Client: The target is quinone oxidoreductase 2.

Target sequence: MKIAITGATGQLGHFVIDALLKETKAENIIALVRNIEKAVELKDKGIELRLFDYDQPETLAPALQEVDKLLLISANEVGRRTPQHAAVIDAAKAANVPYIAYTSLLNADTNPLGLAQEHRETESLIKTSGLKYTFLRNNWYSENYLANAQHVAEQGTLYGSAKDGKISSASRQDYAEAAAKVLTSQGHDNKTYELAGSTSFTLSDLAGYIAKASGKAVQYQNISPEDYTSALKNAGLPDGLIEVIVDADVQTVKGAMYSDSKDLENLLGRKTTLIQDQITDLFK

Starting minibinder: NKEFQEALKKFNEAFKKAVENKGDKEADEKLLEAKQKLFEVFLEGYYRGDDITDEEIAQFFEANKLYSDHFGIDPKFVFDFIVILF

Folding the sequences together gives this model.
Amino acid sequence: MKIAITGATGQLGHFVIDALLKETKAENIIALVRNIEKAVELKDKGIELRLFDYDQPETLAPALQEVDKLLLISANEVGRRTPQHAAVIDAAKAANVPYIAYTSLLNADTNPLGLAQEHRETESLIKTSGLKYTFLRNNWYSENYLANAQHVAEQGTLYGSAKDGKISSASRQDYAEAAAKVLTSQGHDNKTYELAGSTSFTLSDLAGYIAKASGKAVQYQNISPEDYTSALKNAGLPDGLIEVIVDADVQTVKGAMYSDSKDLENLLGRKTTLIQDQITDLFK
Amino acid sequence: NKEFQEALKKFNEAFKKAVENKGDKEADEKLLEAKQKLFEVFLEGYYRGDDITDEEIAQFFEANKLYSDHFGIDPKFVFDFIVILF
């Protein structure tokens, strides 16, 4: 049985490859990559590399020959993803791939996040394709909240626009292990999983975890979305990225980052990694 | 990466003008626009996974440091957002 992974060298993809190697033989894994030469380490592990480039559509269907299960990891060019995903789905149909798993977004059908639109569109394309599917609706990555932790410890203040909104994020590794479990086991045809962390926290809790781990005084200070946008713009971030960052906090107020679903921990057979443990490790 | 090198060149030009004309709002606005464009092009090349070299990664981080020092911003603030969304 051959399992092909898009985005295999990316931020989520390398964790998926690592998790798959624990569940199946390397010869069963196909890494779909844009640059063969940058992925030679995977080849050294016995993983088959195939050229797969959204900018070269002629590469797509040939790369999916003899694939039994495809994982489509959502592309990273926000605003351009739906056509890219449509091309992959069409190539999978042309190559007679029987099954696709897709890394979607928590509650994609109702989630108020601006990012949810491309996920809804991709889910619709998959549902109408005739392919058997699984939707892995990932919540936000805990790593997204770790990124600022060292800066926050130095400054003493975590700024945001999420008020007391709850977040049940999980680690990229947790989501990757769930994907590998689905790809290497049975009973997942036409299923949707709402994948959220075993526990929840607020940004005030996060500031407390950073304070404990760093030994420094840290507090959360809520600011208006307008002030948050201005601060990020002054730091020189692109407008598209700023929009996503600020929207994430604004929609956290509306529950966009929270679910009490047990789907993730049930697929894992364990509780998800605690963000406070990831923060403790960051300050070691 | 041709697009990154063009954006880096424009950033360096805008940076020189902002340093030479301290307090000039138009020069600072041009520097901001050049930094936003440089970051945008960097992210596109970085996330496509094939066209940004290690030297170009280092050039981006140096440009961010120059920008941040000019405006009195902690350069770690900007670097920390590179990994957030994907």

Consultant: All structures and effects here come from comparing computed models, not from measurements.

Client: What do the binder edits Tyr67→Ile, Phe77→Leu and Val78→Tyr do together?

Consultant: They are predicted to weaken binding severely. In the starting design, which remains the parent, Tyr67 hydrogen-bonds to the backbone of target Asn234, Phe77 rests against target His151, Leu232 and Ala235, and Val78 grazes target Ala235 and Leu237. The variant cannot be placed reliably, so its contacts are unknown, and no single edit can be blamed.

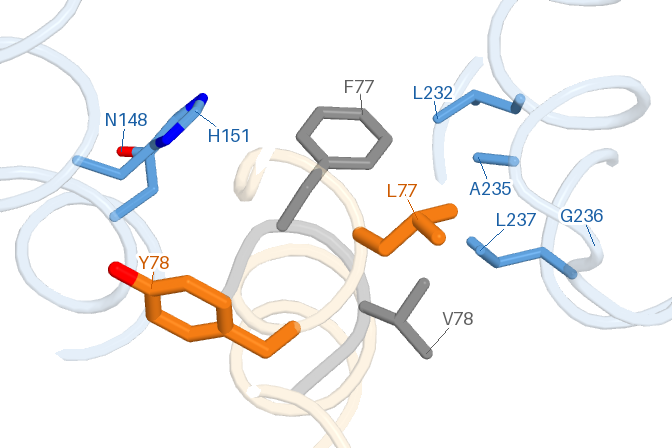
Phe77→Leu and Val78→Tyr near target His151, Leu232 and Leu237, with old side chains gray, new ones orange and target residues blue. These views use one predicted model apiece and draw its polar contacts as dashes; the description keeps to bonds found in a majority of the models.

Client: What about Ile52→Trp with Ile84→Ser?

Consultant: Predicted affinity falls, and the parent stays. Ile52 brushes target Lys38, whereas tryptophan finds no lasting partner. Position 84 shifts from target Asn144 to Ala147. Despite a new hydrogen bond elsewhere, binder Arg48 loses its salt bridge to target Glu77 and binder Phe81 leaves target Leu232, which may explain the cost.

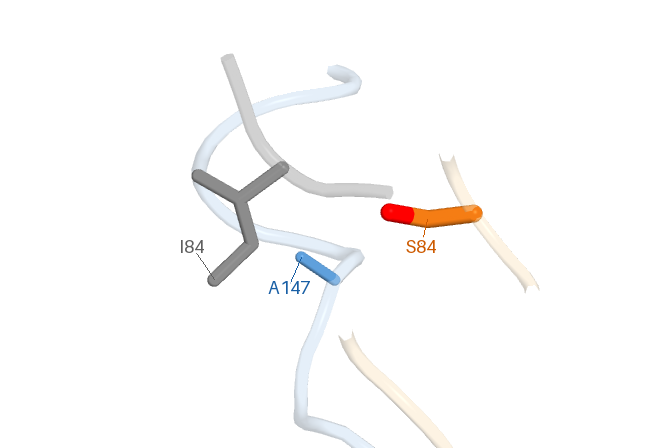
Ile84→Ser beside target Ala147, with the old binder overlaid on the new pose.

Client: And Asp80→Gly alone?

Consultant: It is predicted to boost binding greatly, and this variant becomes the parent. The aspartate, in the binder's fourth helix, presses against target Ala147 and Asn148, while glycine hardly reaches them. Plausibly, a carboxylate is costly to crowd against neutral residues. Binder Lys76 also gains a salt bridge to target Glu154.

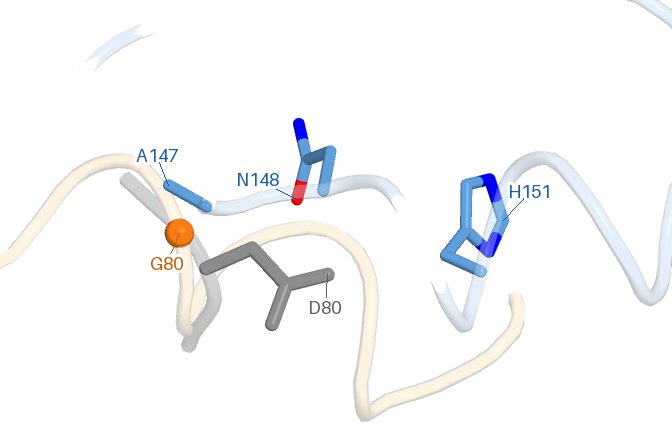
Asp80→Gly beside target Ala147, Asn148 and His151.

Client: How does Gln36→Tyr fare?

Consultant: The calculation strongly disfavors it, so Gln36 stays. From the second helix, this glutamine lies against target Gly236 and Pro238 and hydrogen-bonds to target Asp239 and the Leu237 backbone. With tyrosine, no dependable arrangement emerges. A bulky ring probably cannot reproduce the slender amide's bonds.

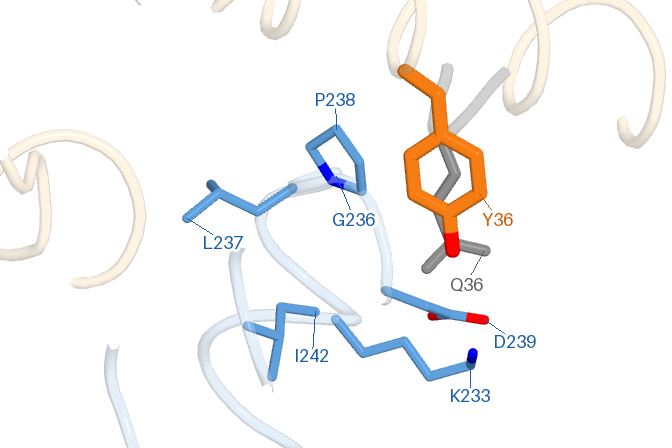
Gln36→Tyr near target Gly236, Leu237, Pro238 and Asp239.

Client: What happens with Tyr47→Asn and Val78→Ala?

Consultant: Predicted affinity is essentially unchanged, and the parent is kept. Asparagine preserves the tyrosine's contact and backbone hydrogen bond with target Asn76, suggesting that the ring is dispensable. Alanine draws back from target Leu237, while binder Phe86 picks up contacts, including target Trp140.

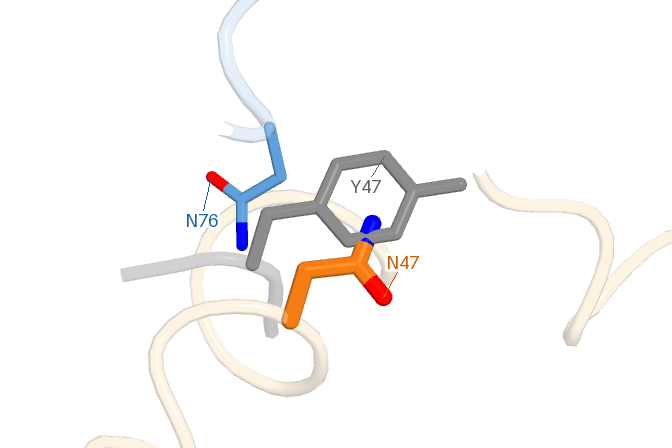
Tyr47→Asn beside target Asn76.

Client: And Tyr47→Ser, Gly80→Tyr and Phe86→Asn?

Consultant: This set is predicted to diminish binding and is dropped. Serine still meets target Asn76, but the backbone hydrogen bond disappears. Position 86 trades a faint touch on that residue for a hydrogen bond to target Tyr141. Tyr80 puts bulk back against target Asn148, which fits a preference for glycine there, though the edits are not separated.

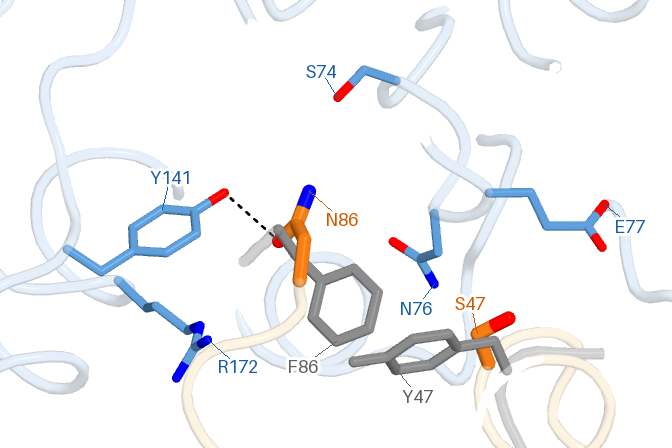
Phe86→Asn and Tyr47→Ser with target Asn76, Glu77 and Tyr141.

Client: What of Ile52→Leu, Phe79→Glu and Phe86→Gln?

Consultant: Predicted affinity rises, and all three enter the parent. At the binder's tip, Phe86 only skims target Asn76, whereas glutamine settles against target Gln11, perhaps suiting these polar surroundings better. Leu52 just reaches target Lys38, and neither residue at 79 makes a stable contact. Binder Ile84 also gains target Trp140. The credit belongs to the set.

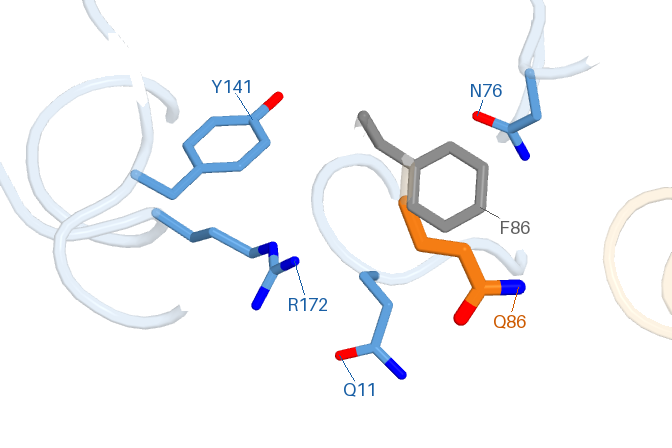
Phe86→Gln among target Gln11, Asn76, Tyr141 and Arg172.

Client: How about Val78→Ala with Val83→Asn?

Consultant: The pair is predicted to strengthen binding and is carried forward. Asn83 keeps the valine's backbone hydrogen bond to target Arg172 and adds contact with target Gln11. Ala78 eases away from target Ala235 and Leu237. Since the earlier variant containing Ala78 is neutral, the asparagine may matter more, but neither edit appears alone.

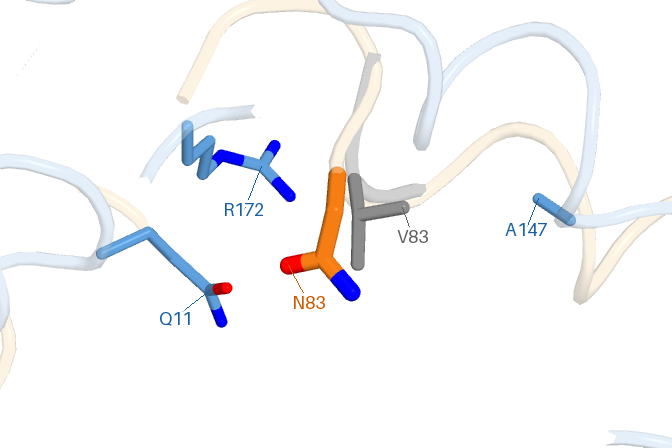
Val83→Asn near target Gln11, Ala147 and Arg172.

Client: What do Asp74→Tyr, Phe77→Leu and Ala78→Phe give?

Consultant: Predicted affinity falls sharply, so none is kept. Tyr74 lies against target His151 and Gln155 but lacks the aspartate's hydrogen bond to His151. Leu77 gains a backbone hydrogen bond to target Asn148 yet gives up target Leu232 and Ala235. Phe78 scarcely meets target Leu237. Both variants with Leu77 suggest that the lost ring matters, although both also put an aromatic residue at 78.

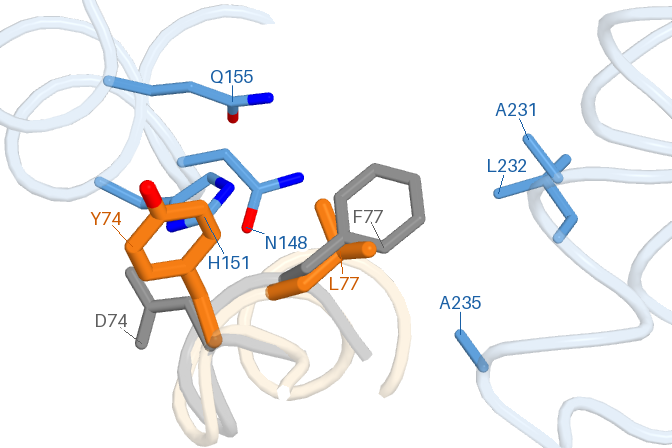
Phe77→Leu and Asp74→Tyr near target His151, Gln155, Leu232 and Ala235.

Client: And Leu32→Arg with Phe81→Tyr?

Consultant: The calculation shows no real preference, and the parent stands. Tyr81 retains the ring's hydrophobic contacts with target Leu232, Leu237 and Ile245, loses target Asn148, and hydrogen-bonds to target Tyr228. Arg32 touches target Lys233 as leucine does, but brings like charges together. The effects may cancel, or each may be small.

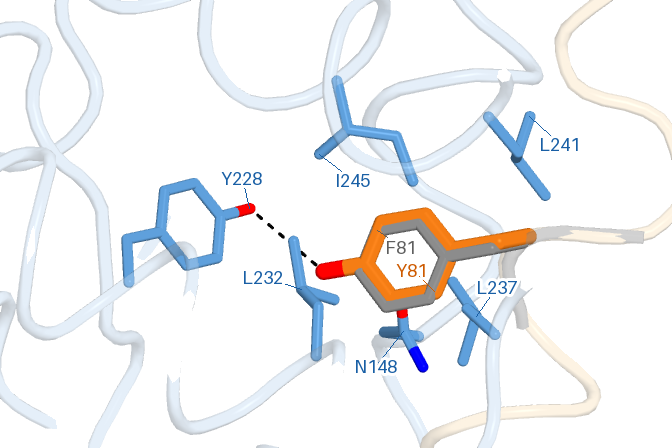
Phe81→Tyr among target Tyr228, Leu232, Leu237 and Ile245.

Client: What does Ala78→Leu do by itself?

Consultant: It is predicted to weaken binding, so alanine remains. Leucine makes fuller contact with target Leu237, and binder Gly80 gains a backbone hydrogen bond. However, hydrogen bonds from binder Lys35 to target Ala235 and from binder Asp50 to target Lys38 vanish. Extra bulk here may shift how the whole binder sits.

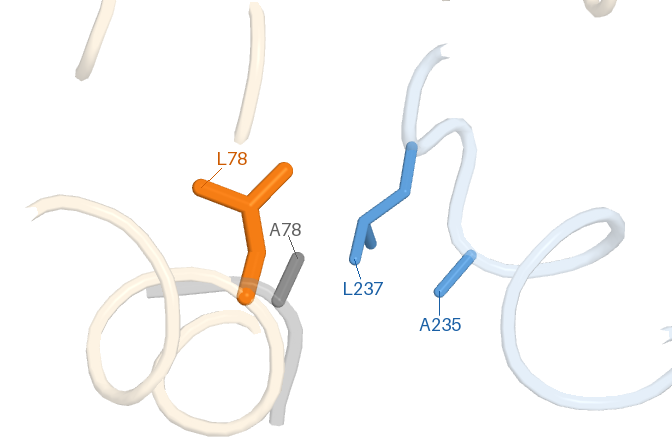
Ala78→Leu beside target Ala235 and Leu237.

Client: What about Asp24→Asn and Lys35→Leu?

Consultant: Predicted binding holds about level, and neither is adopted. Loop position 24 has no consistent target partner either way. Leu35 still rests on target Gly236 but cannot make the lysine's hydrogen bond to the backbone of target Ala235, so that bond alone seems to count for little.

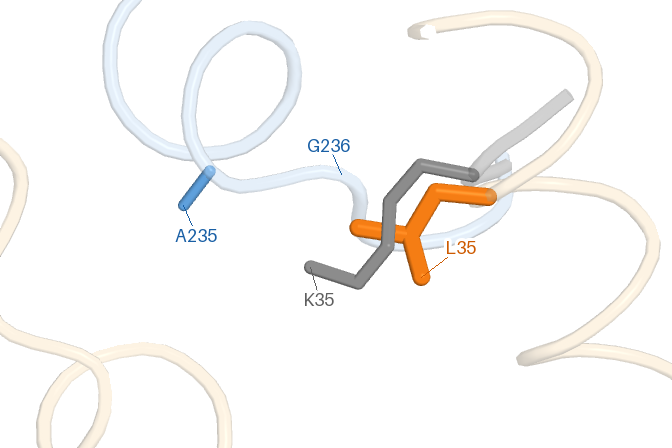
Lys35→Leu beside target Ala235 and Gly236.

Client: And Arg48→Lys?

Consultant: Predicted affinity hardly moves, and the parent keeps arginine. Arg48 forms salt bridges with target Asp55 and Glu77 but sits near the positive target Arg34 and Arg80. Lysine keeps the Asp55 bridge and the contact with Arg34. Reduced repulsion may offset the lost Glu77 bridge.

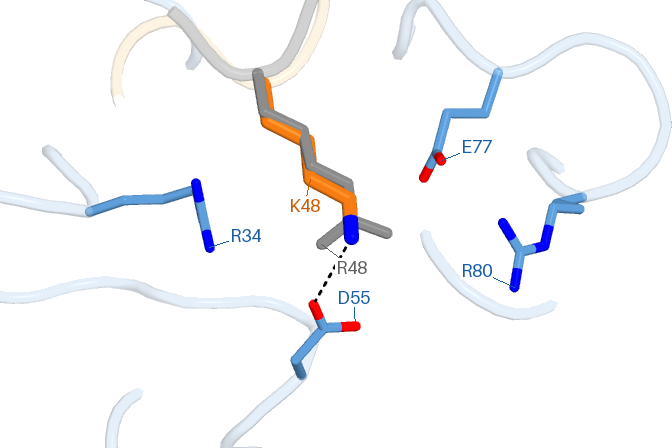
Arg48→Lys among target Arg34, Asp55, Glu77 and Arg80.

Client: How do Gln36→Glu, Phe39→Ile and Glu44→Lys fare?

Consultant: They are heavily disfavored by the calculation and left out. Glu36 gains a salt bridge to target Lys233, but loses the glutamine's hydrogen bonds and puts negative charge beside target Asp239. Ile39 touches target Leu237 and Pro238, as phenylalanine does. Glu44 grazes target Glu77, whereas lysine approaches the positive target Arg80. Binder Asp50 also loses its salt bridge to target Arg34. Mismatched charges and lost bonds are plausible causes.

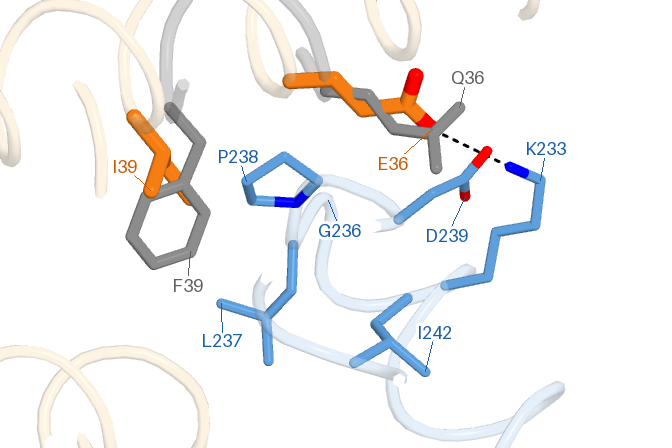
Gln36→Glu and Phe39→Ile near target Lys233, Leu237, Pro238 and Asp239.

Client: Which design comes out best overall?

Consultant: The current parent, with predicted binding far stronger than the start's. It carries Ile52→Leu, Val78→Ala, Phe79→Glu, Asp80→Gly, Val83→Asn and Phe86→Gln.

Its sequence: NKEFQEALKKFNEAFKKAVENKGDKEADEKLLEAKQKLFEVFLEGYYRGDDLTDEEIAQFFEANKLYSDHFGIDPKFAEGFINILQ

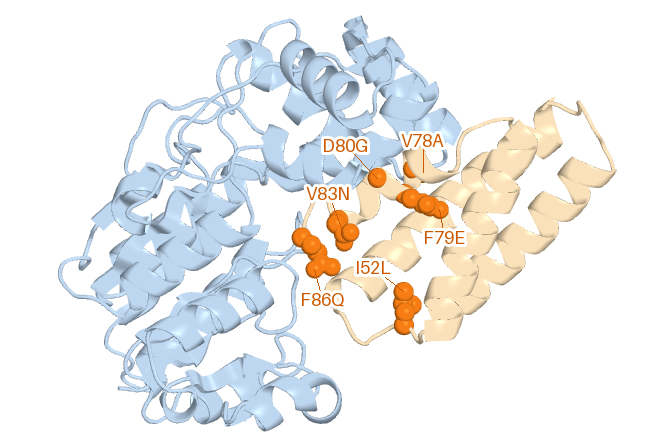
The whole final complex, with the target pale blue, the binder pale orange and side chains that differ from the start as orange spheres.

Client: So what does this target want from a binder?

Consultant: The predictions favor a binder that grips the target's stretch from Leu232 to Asp239. Binder Gln36 and Tyr67 supply hydrogen bonds, while rings at binder positions 39, 77 and 81 cover hydrophobic side chains. Of these, only Gln36 is changed in isolation, and a neutral amide looks best there. Small residues are preferred on the fourth helix, above all glycine at 80, and alanine over leucine at 78. With less certainty, the predictions favor amides at 83 and 86 facing target Gln11, isoleucine at 84, and aspartate at 74 beside target His151. Either arginine or lysine serves at 48, opposite target Asp55. They argue against bulk at 78 or 80, aspartate at 80, tyrosine at 36 and, probably, new like charges beside target Asp239 or Arg80.